# Mutating a minibinder against a bacterial HEPN domain-containing protein

Target, a bacterial HEPN domain-containing protein: MDIQKVKNYWLEEAEDDLRVMYHLFESRDYSYALFFGHLTAEKILKALYVVRNKEHAPYSHNLERVAVLSGIELTDDMSSQLEKISRYNIESRYPDDMREFRKLCTEEFTQNEISQIEEIFKWVRSMLI

Starting minibinder: MKKKTVEDYAYEMYEAGSFKELGLVAAEALDSGTLTHEEVRKYLEALAEGDKSVFEPYIKARQ

Backbone model:
């Protein structure tokens, strides 16, 4: 297995989803933005997992678990943030589900969550050296 | 190389089968400058409300 190639796959996927998150926030599509924000966080953590464990990332959507398996010592605050972001993994094609989630995603709430996702992304990326 | 039109992107957003696909199509349209943020918002709001009328001209063009 080419560790750098597999790591770069996850990193590039995370970077693409981060860019999508920004676009959707600019369009004021806040729930969509946060859905992509959770994808970004998941993928950057999987990139770290690959580098640290020298194997393919686990098939898991639990951000806390992937972080711990990647050697991150989580503070209580970080653990709470990752658990919350994991909950943005809402997959639905139906308008009713989108409407419910959109009600939760105000501009202020979404901006705060994006800031947390950006901090996580930058922090984990710095570890991919 | 063929540049996608406004109609192409609107149809692709209508046909998207998942939130992931929908967001990727919208981002591509914004990156290329083919759709504005206001147009993307309009289409995403229509999809969230189940309002197909916004897409009807694009559906007919593809029949």
């Amino acid at each position: 297995m080419d560790i750098q190639k597999v790591k770069n796959y996850w990193l590039e996927e995370a970077e693409d989803d981060l860019r999508v998150m920004y676009h959707l926030f600019e369009s004021r599509d806040y729930s969509y933005a946060l859905f992509f924000g959770h994808l970004t966080a998941e993928k950057i953590l999987k990139a770290l997992y690959v580098v640290r464990n020298k194997e393919h990332a686990p098939y898991s959507h639990n951000l806390e678990r992937v972080a711990v398996l990647s050697g991150i010592e989580l503070t209580d605050d970080m653990s709470s943030q990752l658990e919350k972001i994991s909950r943005y993994n809402i997959e639905s094609r139906y308008p009713d589900d989108m409407r419910e989630f959109r009600k939760l995603c105000t501009e202020e709430f979404t901006q705060n969550e994006i800031s947390q996702i950006e901090e996580i992304f930058k922090w984990v990326r710095s570890m991919l050296i | 190389m063929k540049k996608k039109t406004v109609e192409d992107y609107a149809y692709e957003m209508y046909e998207a089968g998942s939130f992931k696909e929908l967001g990727l199509v919208a981002a591509e349209a914004l990156d290329s400058g083919t759709l504005t943020h206001e147009e993307v918002r309009k289409y995403l709001e229509a999809l969230a409300e189940g309002d197909k009328s916004v897409f009807e001209p694009y559906i007919k063009a593809r029949q």

All structures and binding changes described here were predicted by computer, not measured in the lab.

## Gly23Pro

The binder's Gly23, in helix 2, only grazed target Val20 and Phe36. With Gly23Pro included, the binder was predicted to fall far behind the starting design. No reliable binding pose emerged, possibly because proline, lacking a backbone NH, disrupted the helix.

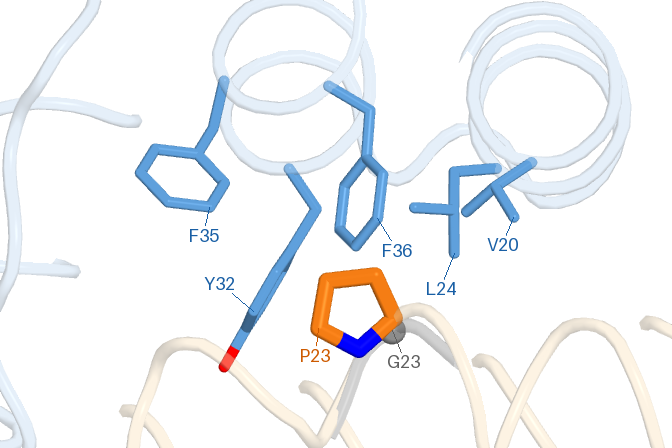
Gly23Pro overlaid on the earlier pose, with the old residue gray, the new one orange, and target residues including Val20 and Phe36 blue. Each close-up shows one of several predicted models, with close polar atoms joined by dashes; the discussion ignores those that don't recur across predictions.

## Asp31Gly and Gly50Ala

The binder's Asp31, in helix 2, hydrogen-bonded to and rested against target His23, while its loop residue Gly50 made no lasting contact. The pair was evaluated for binding, and the prediction was strongly unfavorable. The mutant's placement was uncertain. Losing the hydrogen bond may have mattered, though the loop mutation could also have contributed.

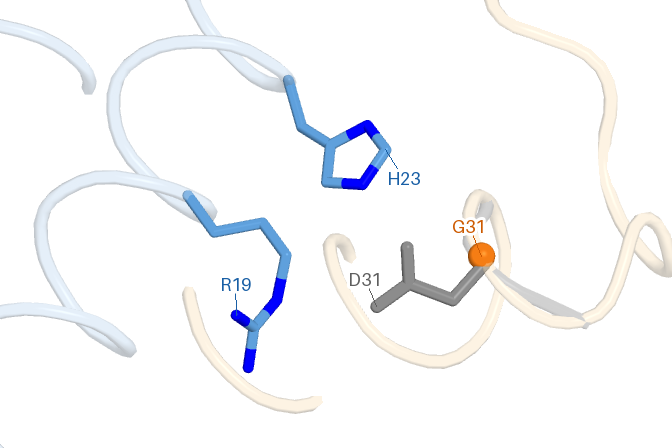
Asp31Gly overlaid on the earlier pose, beside target Arg19 and His23.

## Glu45Gly

Glu45, in the binder's helix 3, brushed target Arg102. What Glu45Gly produced was weaker predicted binding, with no dependable pose. So faint a contact explained little, but glycine's flexibility may have loosened the helix.

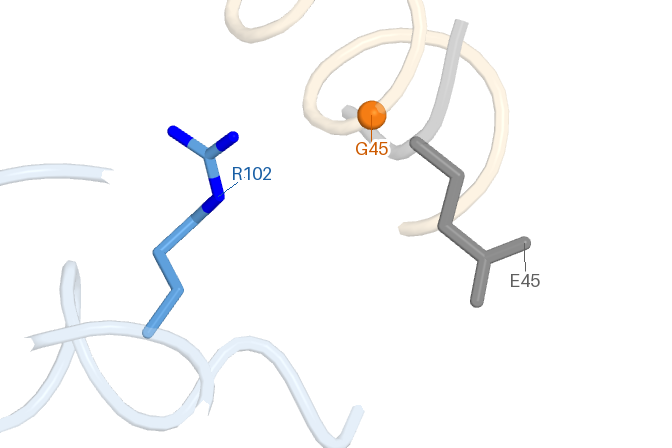
Glu45Gly near target Arg102.

## Leu44Phe and Ala48Gln

In helix 3, the binder's Leu44 lay against target Asp29 and Tyr32, and its Ala48 scarcely reached target Arg102. The predicted binding verdict was much improved, and this mutant became the working design.

Phe44 kept both contacts and added target Leu24, while Gln48 packed against target Tyr32 and Arg102. The larger side chains probably filled spare room around the tyrosine, though their separate contributions were unknown.

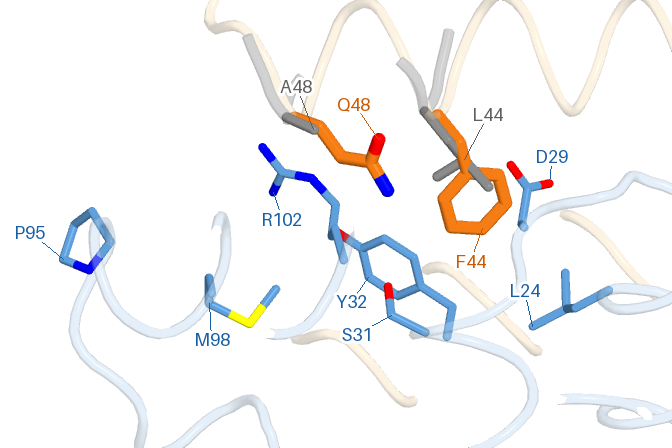
Leu44Phe and Ala48Gln among target residues including Leu24, Asp29, Tyr32 and Arg102.

## His37Lys and Arg41Glu

Also in helix 3, the binder's His37 hydrogen-bonded to target Glu26 and touched Ser27. Its Arg41 leaned on the like-charged target Arg28. With both mutations, the binder was expected to underperform the working design badly. No clear pose formed. The new charges looked complementary to target Glu26 and Arg28, but Glu41 may have been repelled by target Asp29.

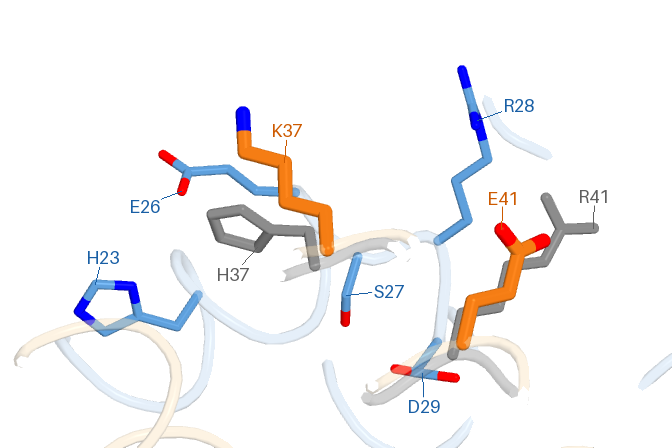
His37Lys and Arg41Glu beside target Glu26, Ser27, Arg28 and Asp29.

## Arg41Asn and Gln48Val

The binder's Arg41 touched target Arg28, and its Gln48 met target Tyr32 and Arg102. The computed call on mutating both was unfavorable.

Asn41 hydrogen-bonded to target Asp29 and the Ser27 backbone but lost the Arg28 packing, while Val48 kept both neighbors. That lost packing, or valine's poor fit to helices, may have outweighed the new bonds.

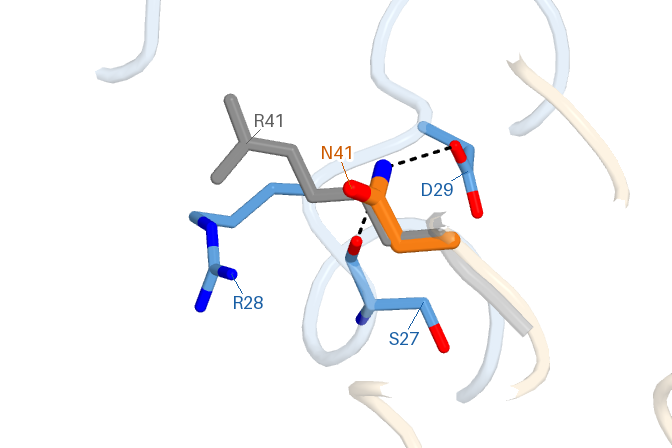
Arg41Asn beside target Ser27, Arg28 and Asp29.

## His37Leu and Arg41Gln

These mutations again replaced the binder residues facing target Glu26, Ser27 and Arg28. They produced far weaker predicted binding and no trustworthy pose. Leucine could not supply histidine's hydrogen bond to target Glu26, a plausible cost, although the effect of Gln41 was not separable.

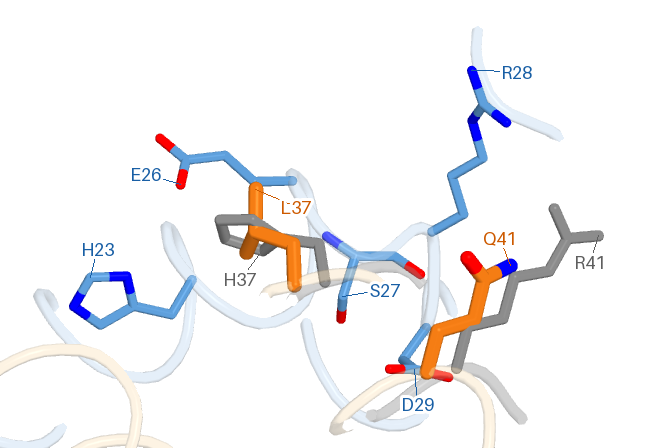
His37Leu and Arg41Gln near target Glu26, Ser27, Arg28 and Asp29.

## Asp31Asn and Phe44Tyr

The binder's Asp31 bonded to target His23, and its Phe44 nestled against target Leu24, Asp29 and Tyr32. Predicted binding worsened sharply, leaving the pose unresolved. Both mutations looked conservative, but one removed a charge beside the histidine and the other added a hydroxyl to a possibly snug site.

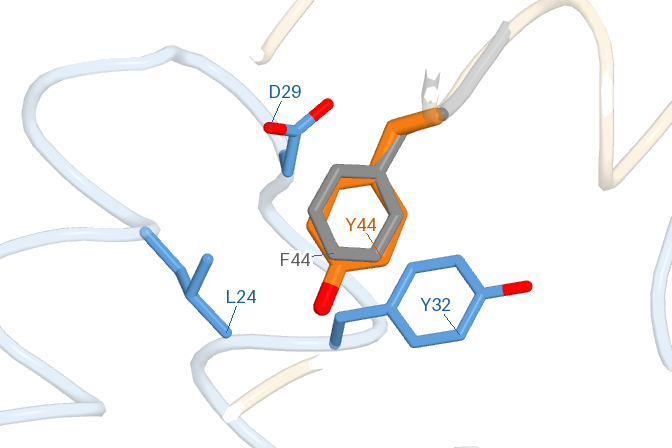
Phe44Tyr overlaid on the earlier pose, with target Leu24, Asp29 and Tyr32.

## Lys20Pro and Asp31Ala

In the working design's helix 2, Lys20 formed a salt bridge with target Glu13, touched Phe36 and lay near the like-charged Lys43. The binder's Asp31 held target His23. Carrying both mutations, the binder was predicted to trail far behind and could not be placed reliably. Both polar interactions were forfeited, and proline may have strained the backbone.

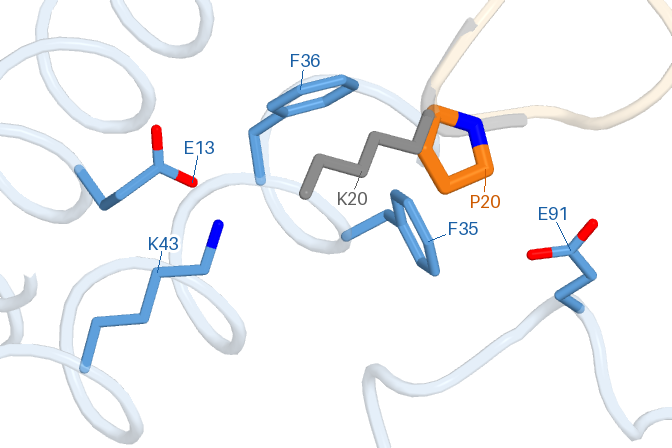
Lys20Pro overlaid on the earlier pose, near target Glu13, Phe36 and Lys43.

## Leu24Met and Leu30Tyr

Along helix 2, the binder's Leu24 rested on target Phe36 and its Leu30 on target His23. The computed assessment of the pair was strongly unfavorable, with no settled pose. Flexible methionine may have packed less well, or bulky tyrosine may have crowded the histidine.

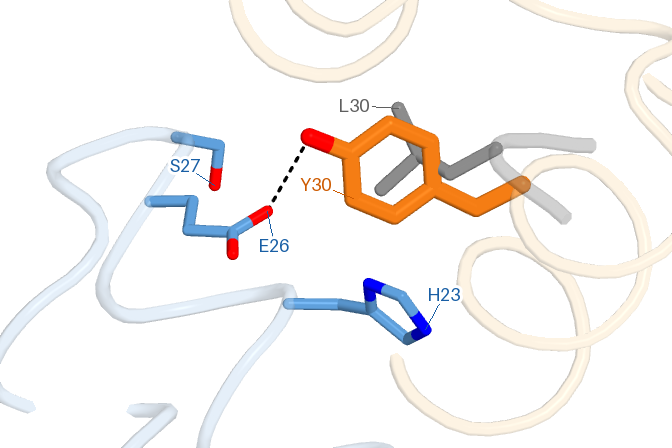
Leu30Tyr beside target His23, Glu26 and Ser27.

## Arg41Lys and Phe44Tyr

The binder's Arg41 adjoined target Arg28, and its Phe44 contacted target Leu24, Asp29 and Tyr32. What these mutations produced was much weaker predicted binding, again without a credible pose. Tyr44 had now appeared in two large losses, casting suspicion on its hydroxyl, though it was never tested alone.

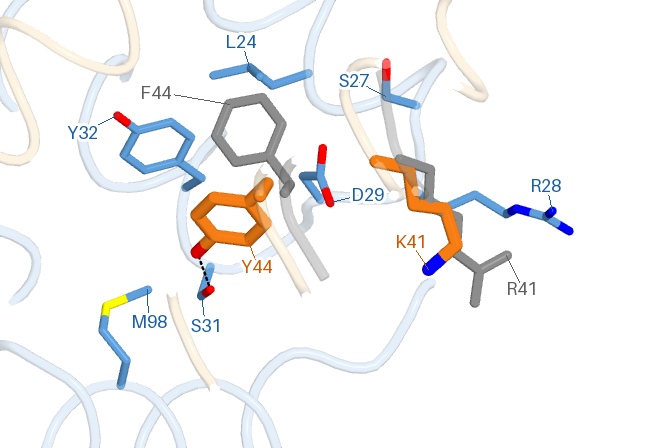
Phe44Tyr and Arg41Lys among target residues including Leu24, Arg28, Asp29 and Tyr32.

## Val25Ile and Gln48Asn

The binder's Val25, in helix 2, had no persistent target contact, while its Gln48 lay against target Tyr32 and Arg102. The verdict was improved predicted binding, and both mutations entered the working design.

Asn48 kept those contacts and gained a hydrogen bond to target Tyr32, perhaps because the shorter side chain positioned its amide better. Ile25 still made no regular contact, but an indirect contribution remained possible.

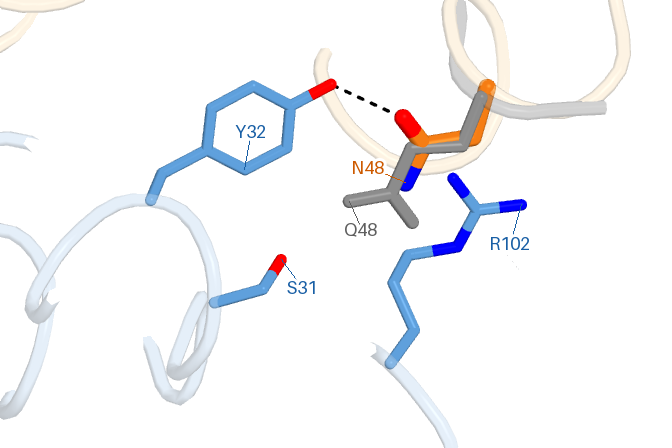
Gln48Asn beside target Ser31, Tyr32 and Arg102.

## Arg41His

The binder's Arg41 still pressed its positive charge near target Arg28. With Arg41His included, the binder was predicted to outbind the working design, and the mutation was kept.

His41 retained the Arg28 packing and hydrogen-bonded to target Asp29 and the Ser27 backbone. Elsewhere, the binder's Lys20 gained contact with target Phe35 and Leu39. Mostly neutral histidine probably eased repulsion while combining arginine's packing with the bonds seen for Asn41. Neutrality alone had not rescued the earlier asparagine and glutamine mutants, though each carried a second mutation.

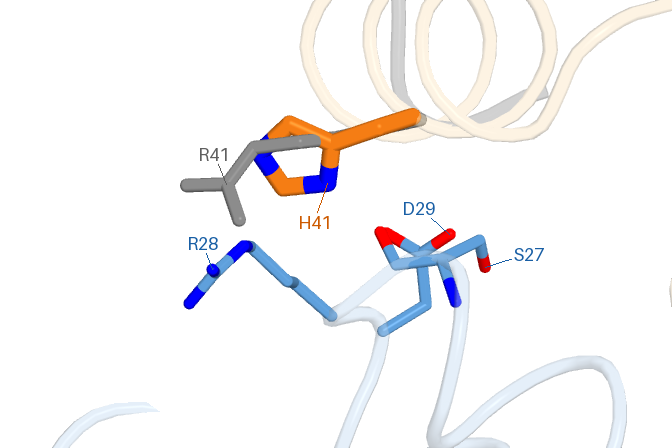
Arg41His beside target Ser27, Arg28 and Asp29.

## Lys20Glu and Gly23Ala

The binder's Lys20 packed against target Phe35 and Leu39 near Lys43, and its Gly23 skimmed target Val20, Leu24 and Phe36. Evaluated together, the mutations drew an unfavorable prediction.

Glu20 kept the packing, added target Phe36 and made a backbone hydrogen bond with target Glu91. Ala23 also met Phe36. These contacts did not explain the decline, though even a methyl group at position 23 may have been too much.

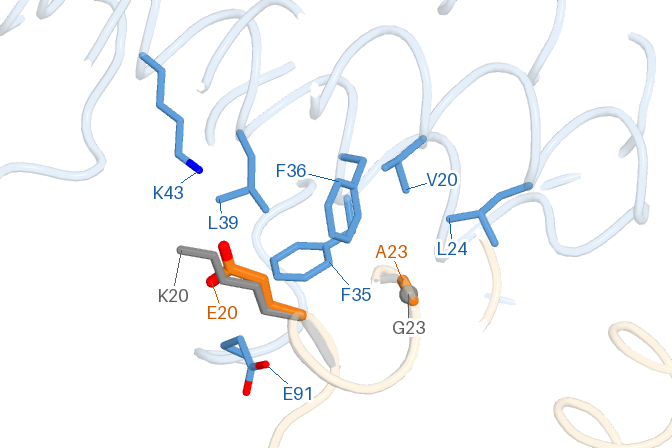
Lys20Glu and Gly23Ala among target residues including Phe35, Phe36, Leu39, Lys43 and Glu91.

## Gly23Tyr and Asn48Trp

The binder's Gly23 lay just within reach of target Val20, Leu24 and Phe36, while its Asn48 bonded to target Tyr32 and touched Arg102. Substituting two aromatics produced far weaker predicted binding and no convincing pose. Tyrosine may have overfilled the space at position 23, and tryptophan gave up the amide that bonded to Tyr32.

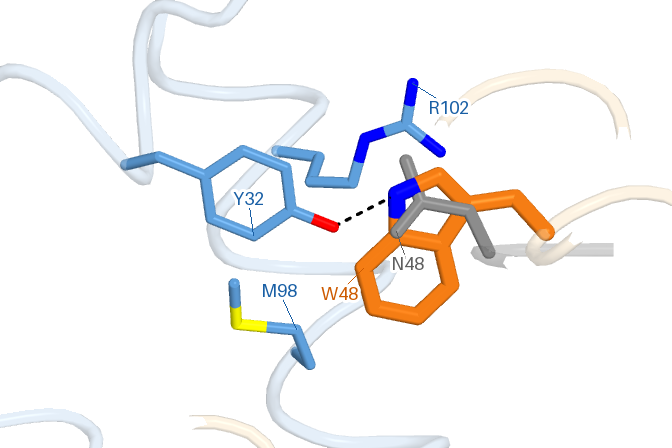
Asn48Trp near target Tyr32, Met98 and Arg102.

## Ala26Gln

The binder's Ala26, in helix 2, made only glancing contact with target Leu24. The predicted verdict on Ala26Gln was much worsened binding. Gln26 engaged that leucine no better, and the binder's Val40 lost contact with target Ser27. The longer side chain may have nudged helix 3 out of place.

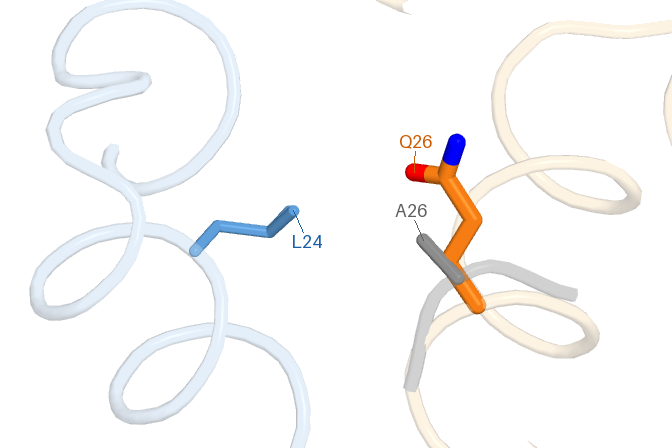
Ala26Gln beside target Leu24.

## What the target wants from a binder

The best design carried Val25Ile, Arg41His, Leu44Phe and Ala48Asn. It had a confidently modelled interface and was predicted to bind far better than the starting design.

Final minibinder: MKKKTVEDYAYEMYEAGSFKELGLIAAEALDSGTLTHEEVHKYFEALNEGDKSVFEPYIKARQ

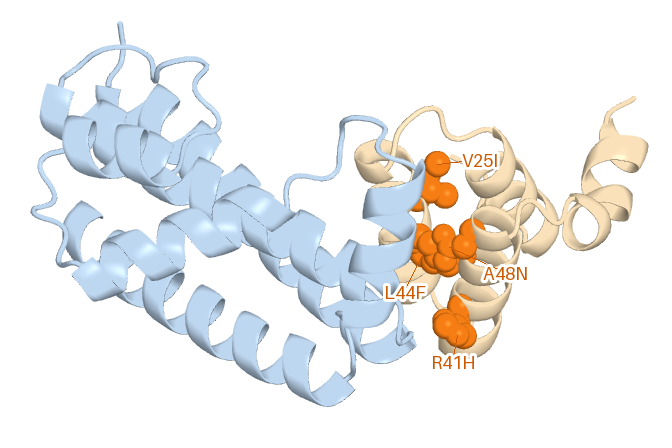
The final complex, with the target pale blue, the binder pale orange and the mutated side chains as orange spheres.

On helix 2, the predictions favored retaining the original contacts. The binder's Phe19, never mutated, lay against target Tyr32, Phe35, Ile90, Glu91 and Met98. Its Lys20 and Leu24 covered target Phe35, Leu39 and Phe36, its Ala27 met target Val20, and its Leu30 and Asp31 supplied packing and a hydrogen bond to target His23.

On helix 3, they favored histidines at 37 and 41 for hydrogen bonding along target Glu26 to Asp29, with Val40 against target Ser27. Around target Tyr32, they preferred phenylalanine at binder position 44 and a short amide at 48.

They disfavored introducing proline or glycine into these helices, enlarging the binder's Gly23 or Ala26, replacing its Asp31 or His37, and placing tyrosine at 44. Many of these warnings came from paired mutations, so the blame on any single residue remained tentative.